Reading the edits to a minibinder's interface

The starting design is a helical minibinder of 87 residues that rests two helices against the strands and loops of its target, an Apple domain-containing protein from Leotiomycetes. Every structure and effect described here is computed, not measured.

Target sequence: MLFNAPKLALLALISSVSAQAGLNCSVKGYDTGKHPAYYVNSTITTPAACKAYCAASVASKCSSFAVGGGCLLYNVTVNGNVNPMNTSTFTFYDEACTV

Starting binder: QYTAAELKKMSILEILQVQEEHIKGAKSESKAFIKQSVIILRAAAKKAKKPAIKENFKFLAKAVKNREIELGDFLQQIRAIKKMAKQ

The two are predicted to dock like this:
Amino acid sequence: MLFNAPKLALLALISSVSAQAGLNCSVKGYDTGKHPAYYVNSTITTPAACKAYCAASVASKCSSFAVGGGCLLYNVTVNGNVNPMNTSTFTFYDEACTV
Amino acid sequence: QYTAAELKKMSILEILQVQEEHIKGAKSESKAFIKQSVIILRAAAKKAKKPAIKENFKFLAKAVKNREIELGDFLQQIRAIKKMAKQ
């Protein structure tokens, strides 16, 4: 019984990590300025709502988004476009990240 | 450095460039930096024709005035509005 419970919990954690392998999720920081956001909406302040805007975007392909006191949509992934900073009020997600 | 009257004569893209350079030149969010930024952002809000862009300027003016935004976050939002304004 105890052996099965730890294995199940470990498999769930491994599955979560594997599902997000190669993705950058929950990265606090701000963009480098190399690829500015193509869209900002200050009224969207939750990750789920911002991801929905990213998924619905037709103006440009949304590859990542940032959310905090607003929603920023990017046409590049997080990798190479974000300076990590734990004090930032914005958090970056690749489009495919679970929120 | 800029008065409201001077900013009124500028295009929205010129005002955004002024704000971007102002942020890049700042070492900290001094009282003078905040005062000038609020003047710039309010002038930009008056010039903005699209409601979404106008609301973004109003939000930023409030956030800057209340010291609720870091310089890096401020810069990324100004760059985003500038890109939106070109579309």
């Amino acid at each position: 019984m105890l052996f099965n419970a730890p294995k199940l919990a470990l498999l769930a954690l491994i599955s979560s990590v594997s599902a997000q392998a190669g993705l950058n999720c929950s990265v606090k920081g701000y963009d480098t300025g190399k690829h500015p956001a193509y869209y900002v909406n200050s009224t969207i302040t939750t990750p789920a709502a911002c991801k929905a805007y990213c998924a619905a975007s037709v103006a440009s392909k949304c590859s990542s988004f940032a959310v905090g006191g607003g929603c920023l949509l990017y046409n590049v992934t997080v990798n190479g476009n974000v300076n990590p900073m734990n004090t930032s009020t914005f958090t970056f997600y690749d489009e495919a990240c679970t929120v | 450095q800029y008065t409201a009257a001077e900013l009124k004569k500028m295009s929205i893209l010129e005002i955004l460039q002024v704000q971007e350079e102002h942020i890049k030149g700042a070492k900290s969010e001094s009282k003078a930096f905040i005062k000038q930024s609020v003047i710039i952002l309010r002038a930009a809000a008056k010039k903005a024709k699209k409601p979404a862009i106008k609301e973004n300027f109003k939000f930023l003016a409030k956030a800057v005035k209340n010291r609720e935004i870091e310089l890096g976050d401020f810069l990324q939002q100004i760059r985003a509005i500038k890109k939106m304004a070109k579309q």

On binder helix 4, Asn56 hydrogen-bonds to target Ser42 and the backbone of Val40 and Ser42, while binder Phe59 leans on Ser42. Helix 5 supplies the remaining contacts, running from binder Asp73 at the target's Ser88 and Thr89 loop to binder Met84 on the strand bearing Tyr39 and Val40. Each trial edits the incumbent, the best design so far, and its edits carry forward only if the prediction improves.

Q: How does binding shift, if at all, with F59H and D73L?

A: It is predicted to shift sharply downward. Binder Phe59 lies against target Ser42, while binder Asp73 hydrogen-bonds to Ser88 and Thr89 and touches Phe90. The variant cannot be placed reliably. Leucine cannot make those side-chain bonds, a plausible cause, though either edit may contribute.

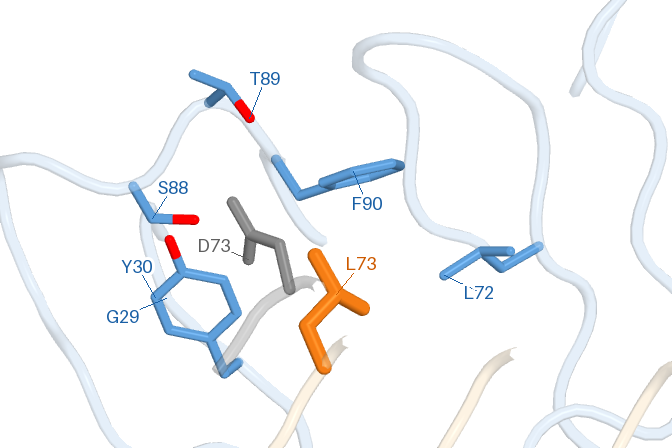
D73L near target Tyr30, Ser88, Thr89 and Phe90, with the old side chain gray, the new one orange and target residues blue. These views use one predicted model apiece and draw its polar contacts as dashes; a bond that most other predictions lack is treated as absent in the text.

Q: Does D73E with M84K improve, impair or maintain binding?

A: It likely impairs it greatly, and no dependable pose emerges. Glutamate keeps binder Asp73's charge but may overreach the target loop, while lysine brings charge to target Tyr39 and Val40. Their effects cannot be separated.

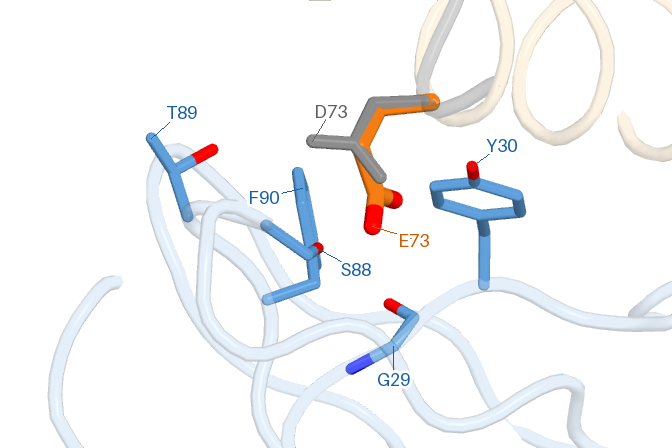
D73E laid onto the incumbent's pose, near target Ser88, Thr89 and Phe90.

Q: What is D73F likely to do to binding?

A: Likely diminish it severely. This edit alone leaves the binder's placement uncertain. Despite the target's nearby aromatic rings, the site seems to need a small hydrogen-bond acceptor for Ser88 and Thr89.

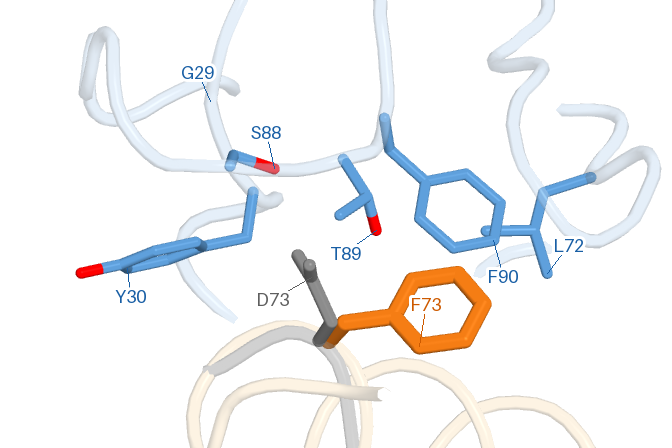
D73F laid onto the incumbent's pose, near target Tyr30, Ser88, Thr89 and Phe90.

Q: If you tried R79L, what outcome would you anticipate?

A: A large predicted decline. Binder Arg79 stretches along target Gly33 and Pro36, and with leucine there is no trustworthy pose. This loop may need arginine's reach, its charged tip or both.

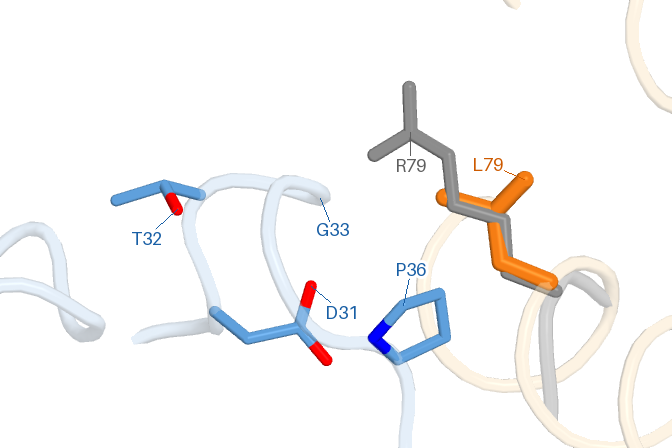
R79L laid onto the incumbent's pose, near target Asp31, Gly33 and Pro36.

Q: G72L with M84D: good idea or bad idea for binding?

A: Bad, by prediction; binding drops steeply. Binder Gly72 only grazes target Tyr30, while binder Met84 covers Tyr39 and Val40. The variant's placement is unresolved. Leucine could crowd the ring, and aspartate could suit the nonpolar patch poorly.

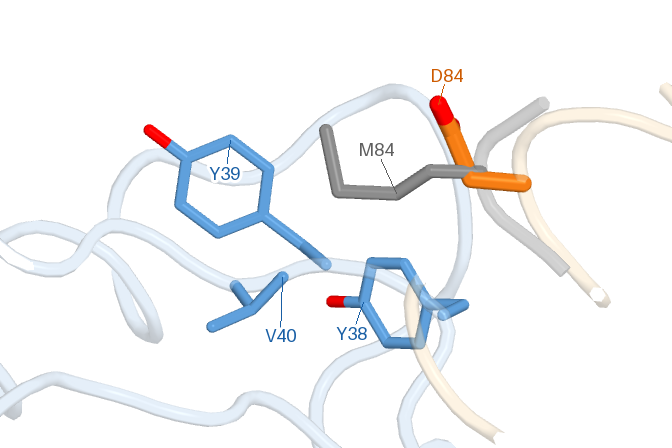
M84D laid onto the incumbent's pose, near target Tyr38, Tyr39 and Val40.

Q: How does binding shift, if at all, with E70D?

A: It shifts upward in the prediction, giving a new incumbent. Glu70, in a binder loop, merely brushes target Tyr30, Thr87 and Ser88. Asp70 rests against Tyr30 and hydrogen-bonds to it, so the shorter side chain may hold the same acidic group in a better place.

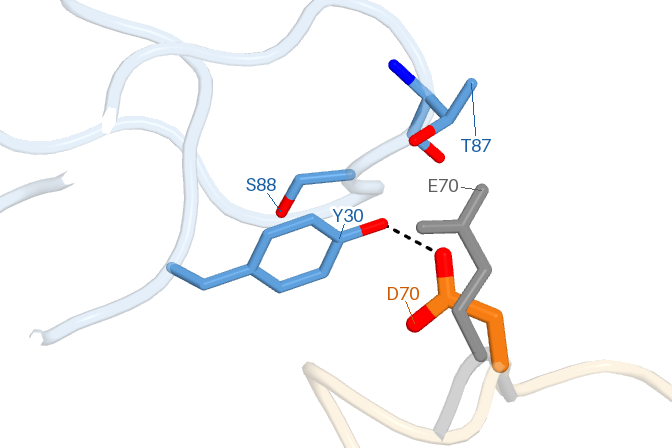
E70D beside target Tyr30, Thr87 and Ser88.

Q: Would you estimate that L60M improves, impairs or maintains binding?

A: It likely impairs it. Neither side chain keeps a lasting contact with the target, and binder Ile81 even gains one with target Val40. The contacts do not explain the decline.

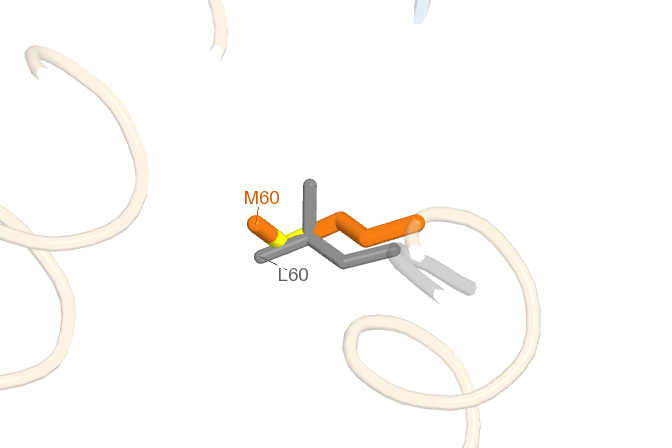
L60M, with no target residue close enough to draw.

Q: What is M84F likely to do to binding?

A: Likely diminish it greatly. Binder Met84 touches target Tyr39 and Val40, but Phe84 keeps only Tyr39. New packing between binder Gln76 and target Asp31 does not compensate. A flexible chain apparently fits this patch better than a rigid ring, although both are nonpolar.

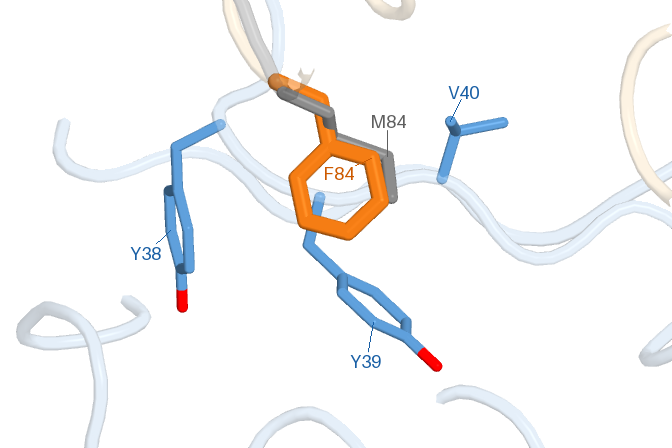
M84F beside target Tyr38, Tyr39 and Val40.

Q: What outcome would you anticipate from E55K with R79K?

A: A steep decline in computed binding. Binder Glu55 skims target Thr43, and binder Arg79 lies along Gly33 and Pro36; the variant finds no reliable position. Lysine keeps arginine's charge without its broad, flat tip, which may matter, but so may the charge reversal at 55.

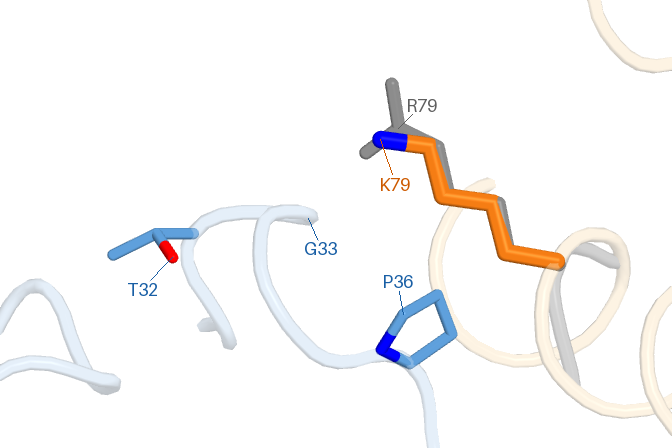
R79K laid onto the incumbent's pose, near target Thr32, Gly33 and Pro36.

Q: S28K with G72P: good idea or bad idea?

A: Bad for predicted binding, which falls a long way. Binder position 28 has no stable target contact either way, and Pro72 loses glycine's faint touch on target Tyr30. The binder shifts, separating its Asp70 from Tyr30 and its Met84 from Val40. Proline's constrained backbone may be responsible, though it is not tested alone.

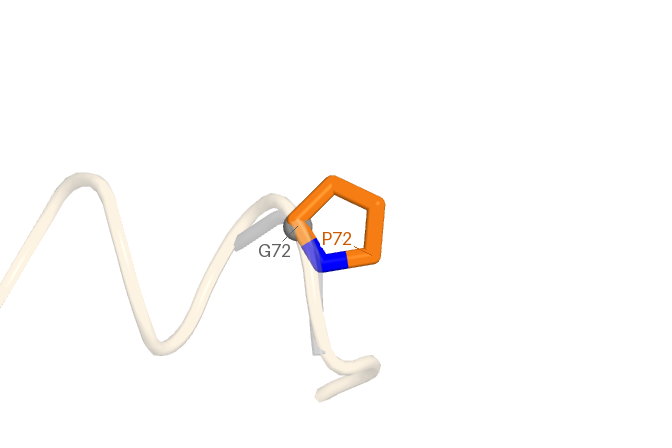
G72P with the old binder laid onto the new pose and no target residue close enough to draw.

Q: Can you tell how binding shifts, if at all, with Q87I?

A: Modelled binding shifts far downward. The binder's terminal Gln87 just reaches target Tyr38, and isoleucine makes no persistent contact. So small a loss does not account for so large an effect.

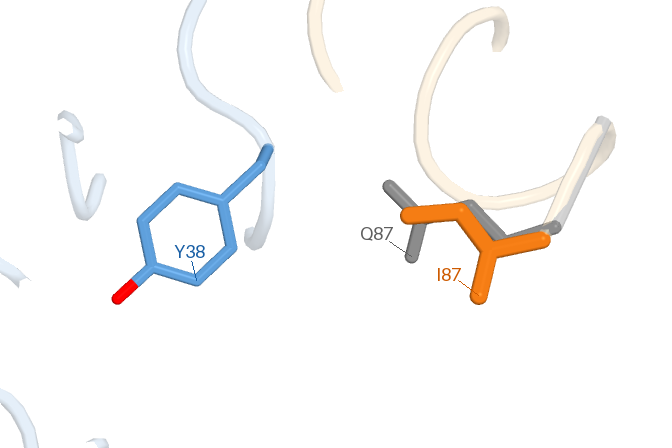
Q87I near target Tyr38.

Q: Does A80W improve, impair or maintain binding?

A: It likely impairs it severely. Binder Ala80 tucks its methyl group against target Ala37 and Val40. With tryptophan no convincing pose forms, probably because its bulk holds the helix away from the target.

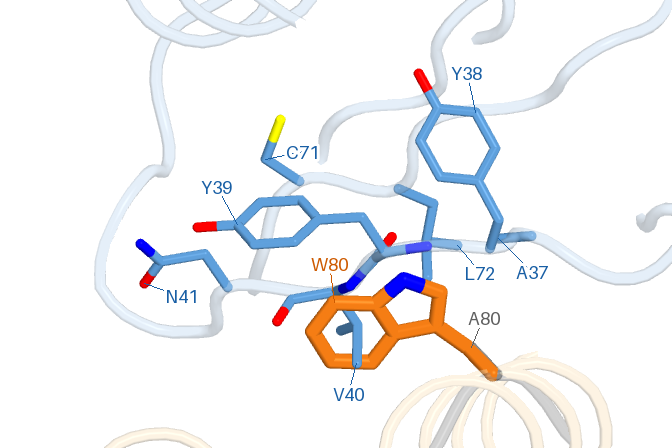
A80W laid onto the incumbent's pose, near target Ala37, Val40 and Leu72.

Q: What are F57L and F59D together likely to do to binding?

A: Likely enhance it, and both join the incumbent. Binder Asp59 keeps phenylalanine's contact with target Ser42 and adds a hydrogen bond, a natural pairing of carboxylate and serine. Binder position 57 has no regular target contact before or after. The new bond is a plausible explanation, but F57L could help indirectly.

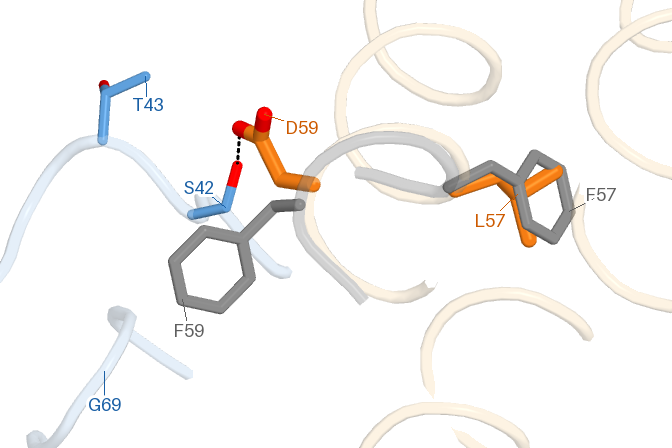
F59D and F57L, with target Ser42, Thr43 and Gly69.

Q: If you tried A52Q, what would you anticipate?

A: A predicted improvement, and the edit is kept. Binder Ala52 has no hold on the target, whereas Gln52 lies against target Asn41 and hydrogen-bonds to it. The longer side chain seems to bridge a gap. Binder Glu55 also settles on target Thr43, and binder Arg79 gains a salt bridge with target Asp31.

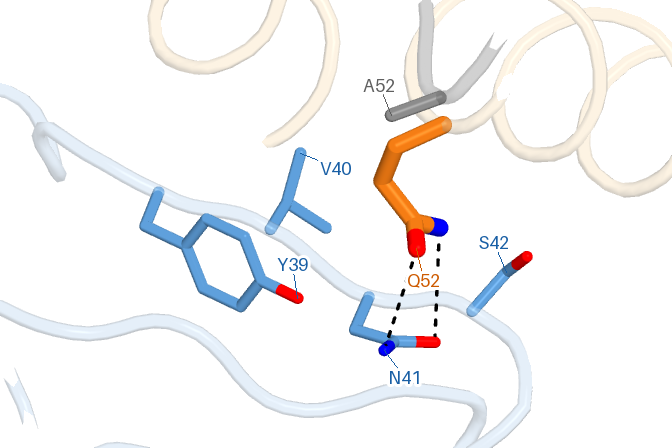
A52Q beside target Tyr39, Val40, Asn41 and Ser42.

Q: D70E: good idea or bad idea for binding?

A: Bad, by prediction; binding drops, so Asp70 stays. Here both acids touch and hydrogen-bond to target Tyr30, leaving the difference unexplained by contacts. The result nevertheless agrees with the earlier preference for aspartate, perhaps because a shorter chain gives up less freedom on binding.

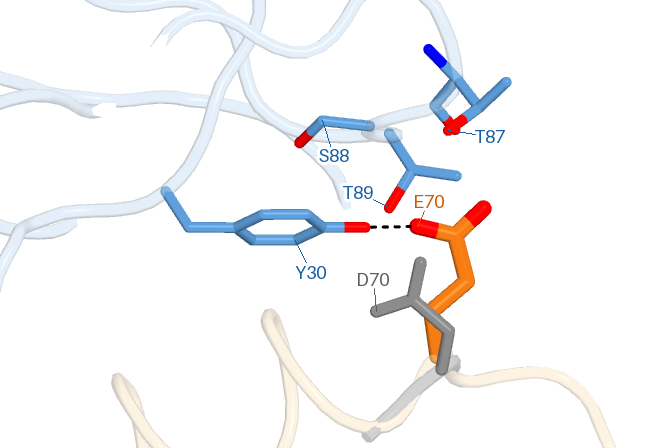
D70E beside target Tyr30, Thr87, Ser88 and Thr89.

Q: How does binding shift, if at all, with D59F and I81T?

A: It is expected to shift strongly downward. Binder Phe59 still touches target Ser42 but loses the hydrogen bond, while binder position 81 grazes Val40 either way. Also lost are binder Gln52's bond to Asn41, binder Glu55's contact with Thr43 and binder Asp73's bond to the Thr89 backbone. These contacts may support one another, though neither edit can take sole blame.

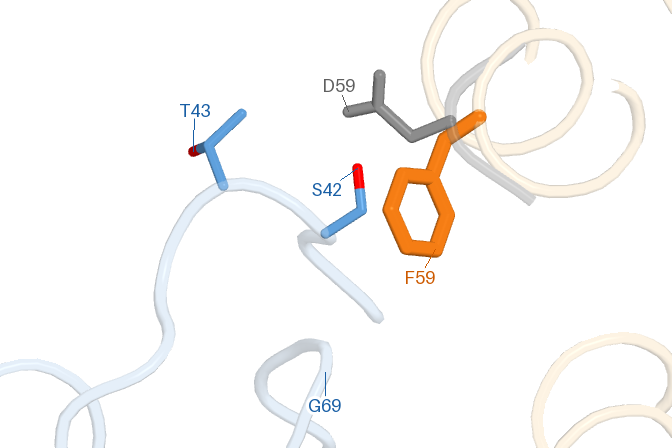
D59F beside target Ser42, Thr43 and Gly69.

The best design overall carries A52Q, F57L, F59D and E70D. It is predicted to bind far better than the start, with a confidently modelled interface.

Final binder: QYTAAELKKMSILEILQVQEEHIKGAKSESKAFIKQSVIILRAAAKKAKKPQIKENLKDLAKAVKNREIDLGDFLQQIRAIKKMAKQ

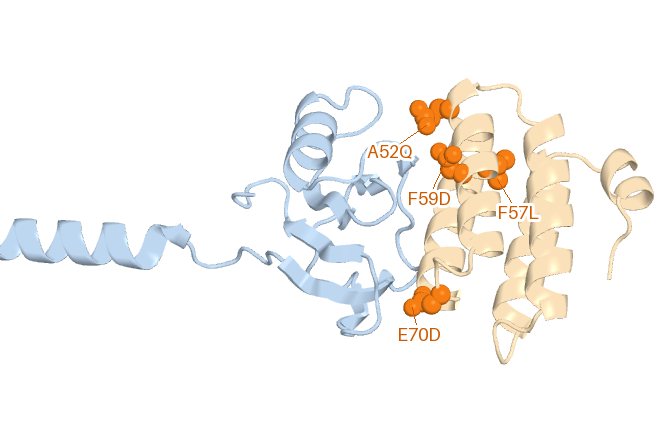
The whole final complex, with the target pale blue, the binder pale orange and side chains that differ from the start as orange spheres.

The predictions favor a polar face on binder helix 4, with Gln52 bonding to target Asn41, Asn56 to Ser42 and the neighboring backbone, and Asp59 to Ser42, while Glu55 rests on Thr43. They also favor short acids at binder positions 70 and 73, the first for target Tyr30 and the second for Ser88 and Thr89.

Further along helix 5, they favor arginine at 79 for target Asp31, Gly33 and Pro36, a small alanine at 80 against Ala37 and Val40, and flexible, nonpolar methionine at 84 across Tyr39 and Val40. Binder Gln76 meets target Asp31 and Leu72, Gln77 meets Phe90, and Lys83 meets Tyr38, although these, like Asn56, are never varied. The predictions argue against aromatic rings at binder positions 73, 80 and 84, glutamate at 70, leucine at 79 and, for unclear reasons, methionine at 60 and isoleucine at 87. Putting charge at 84 or replacing Gly72 also looks unfavorable, but only on the evidence of paired edits.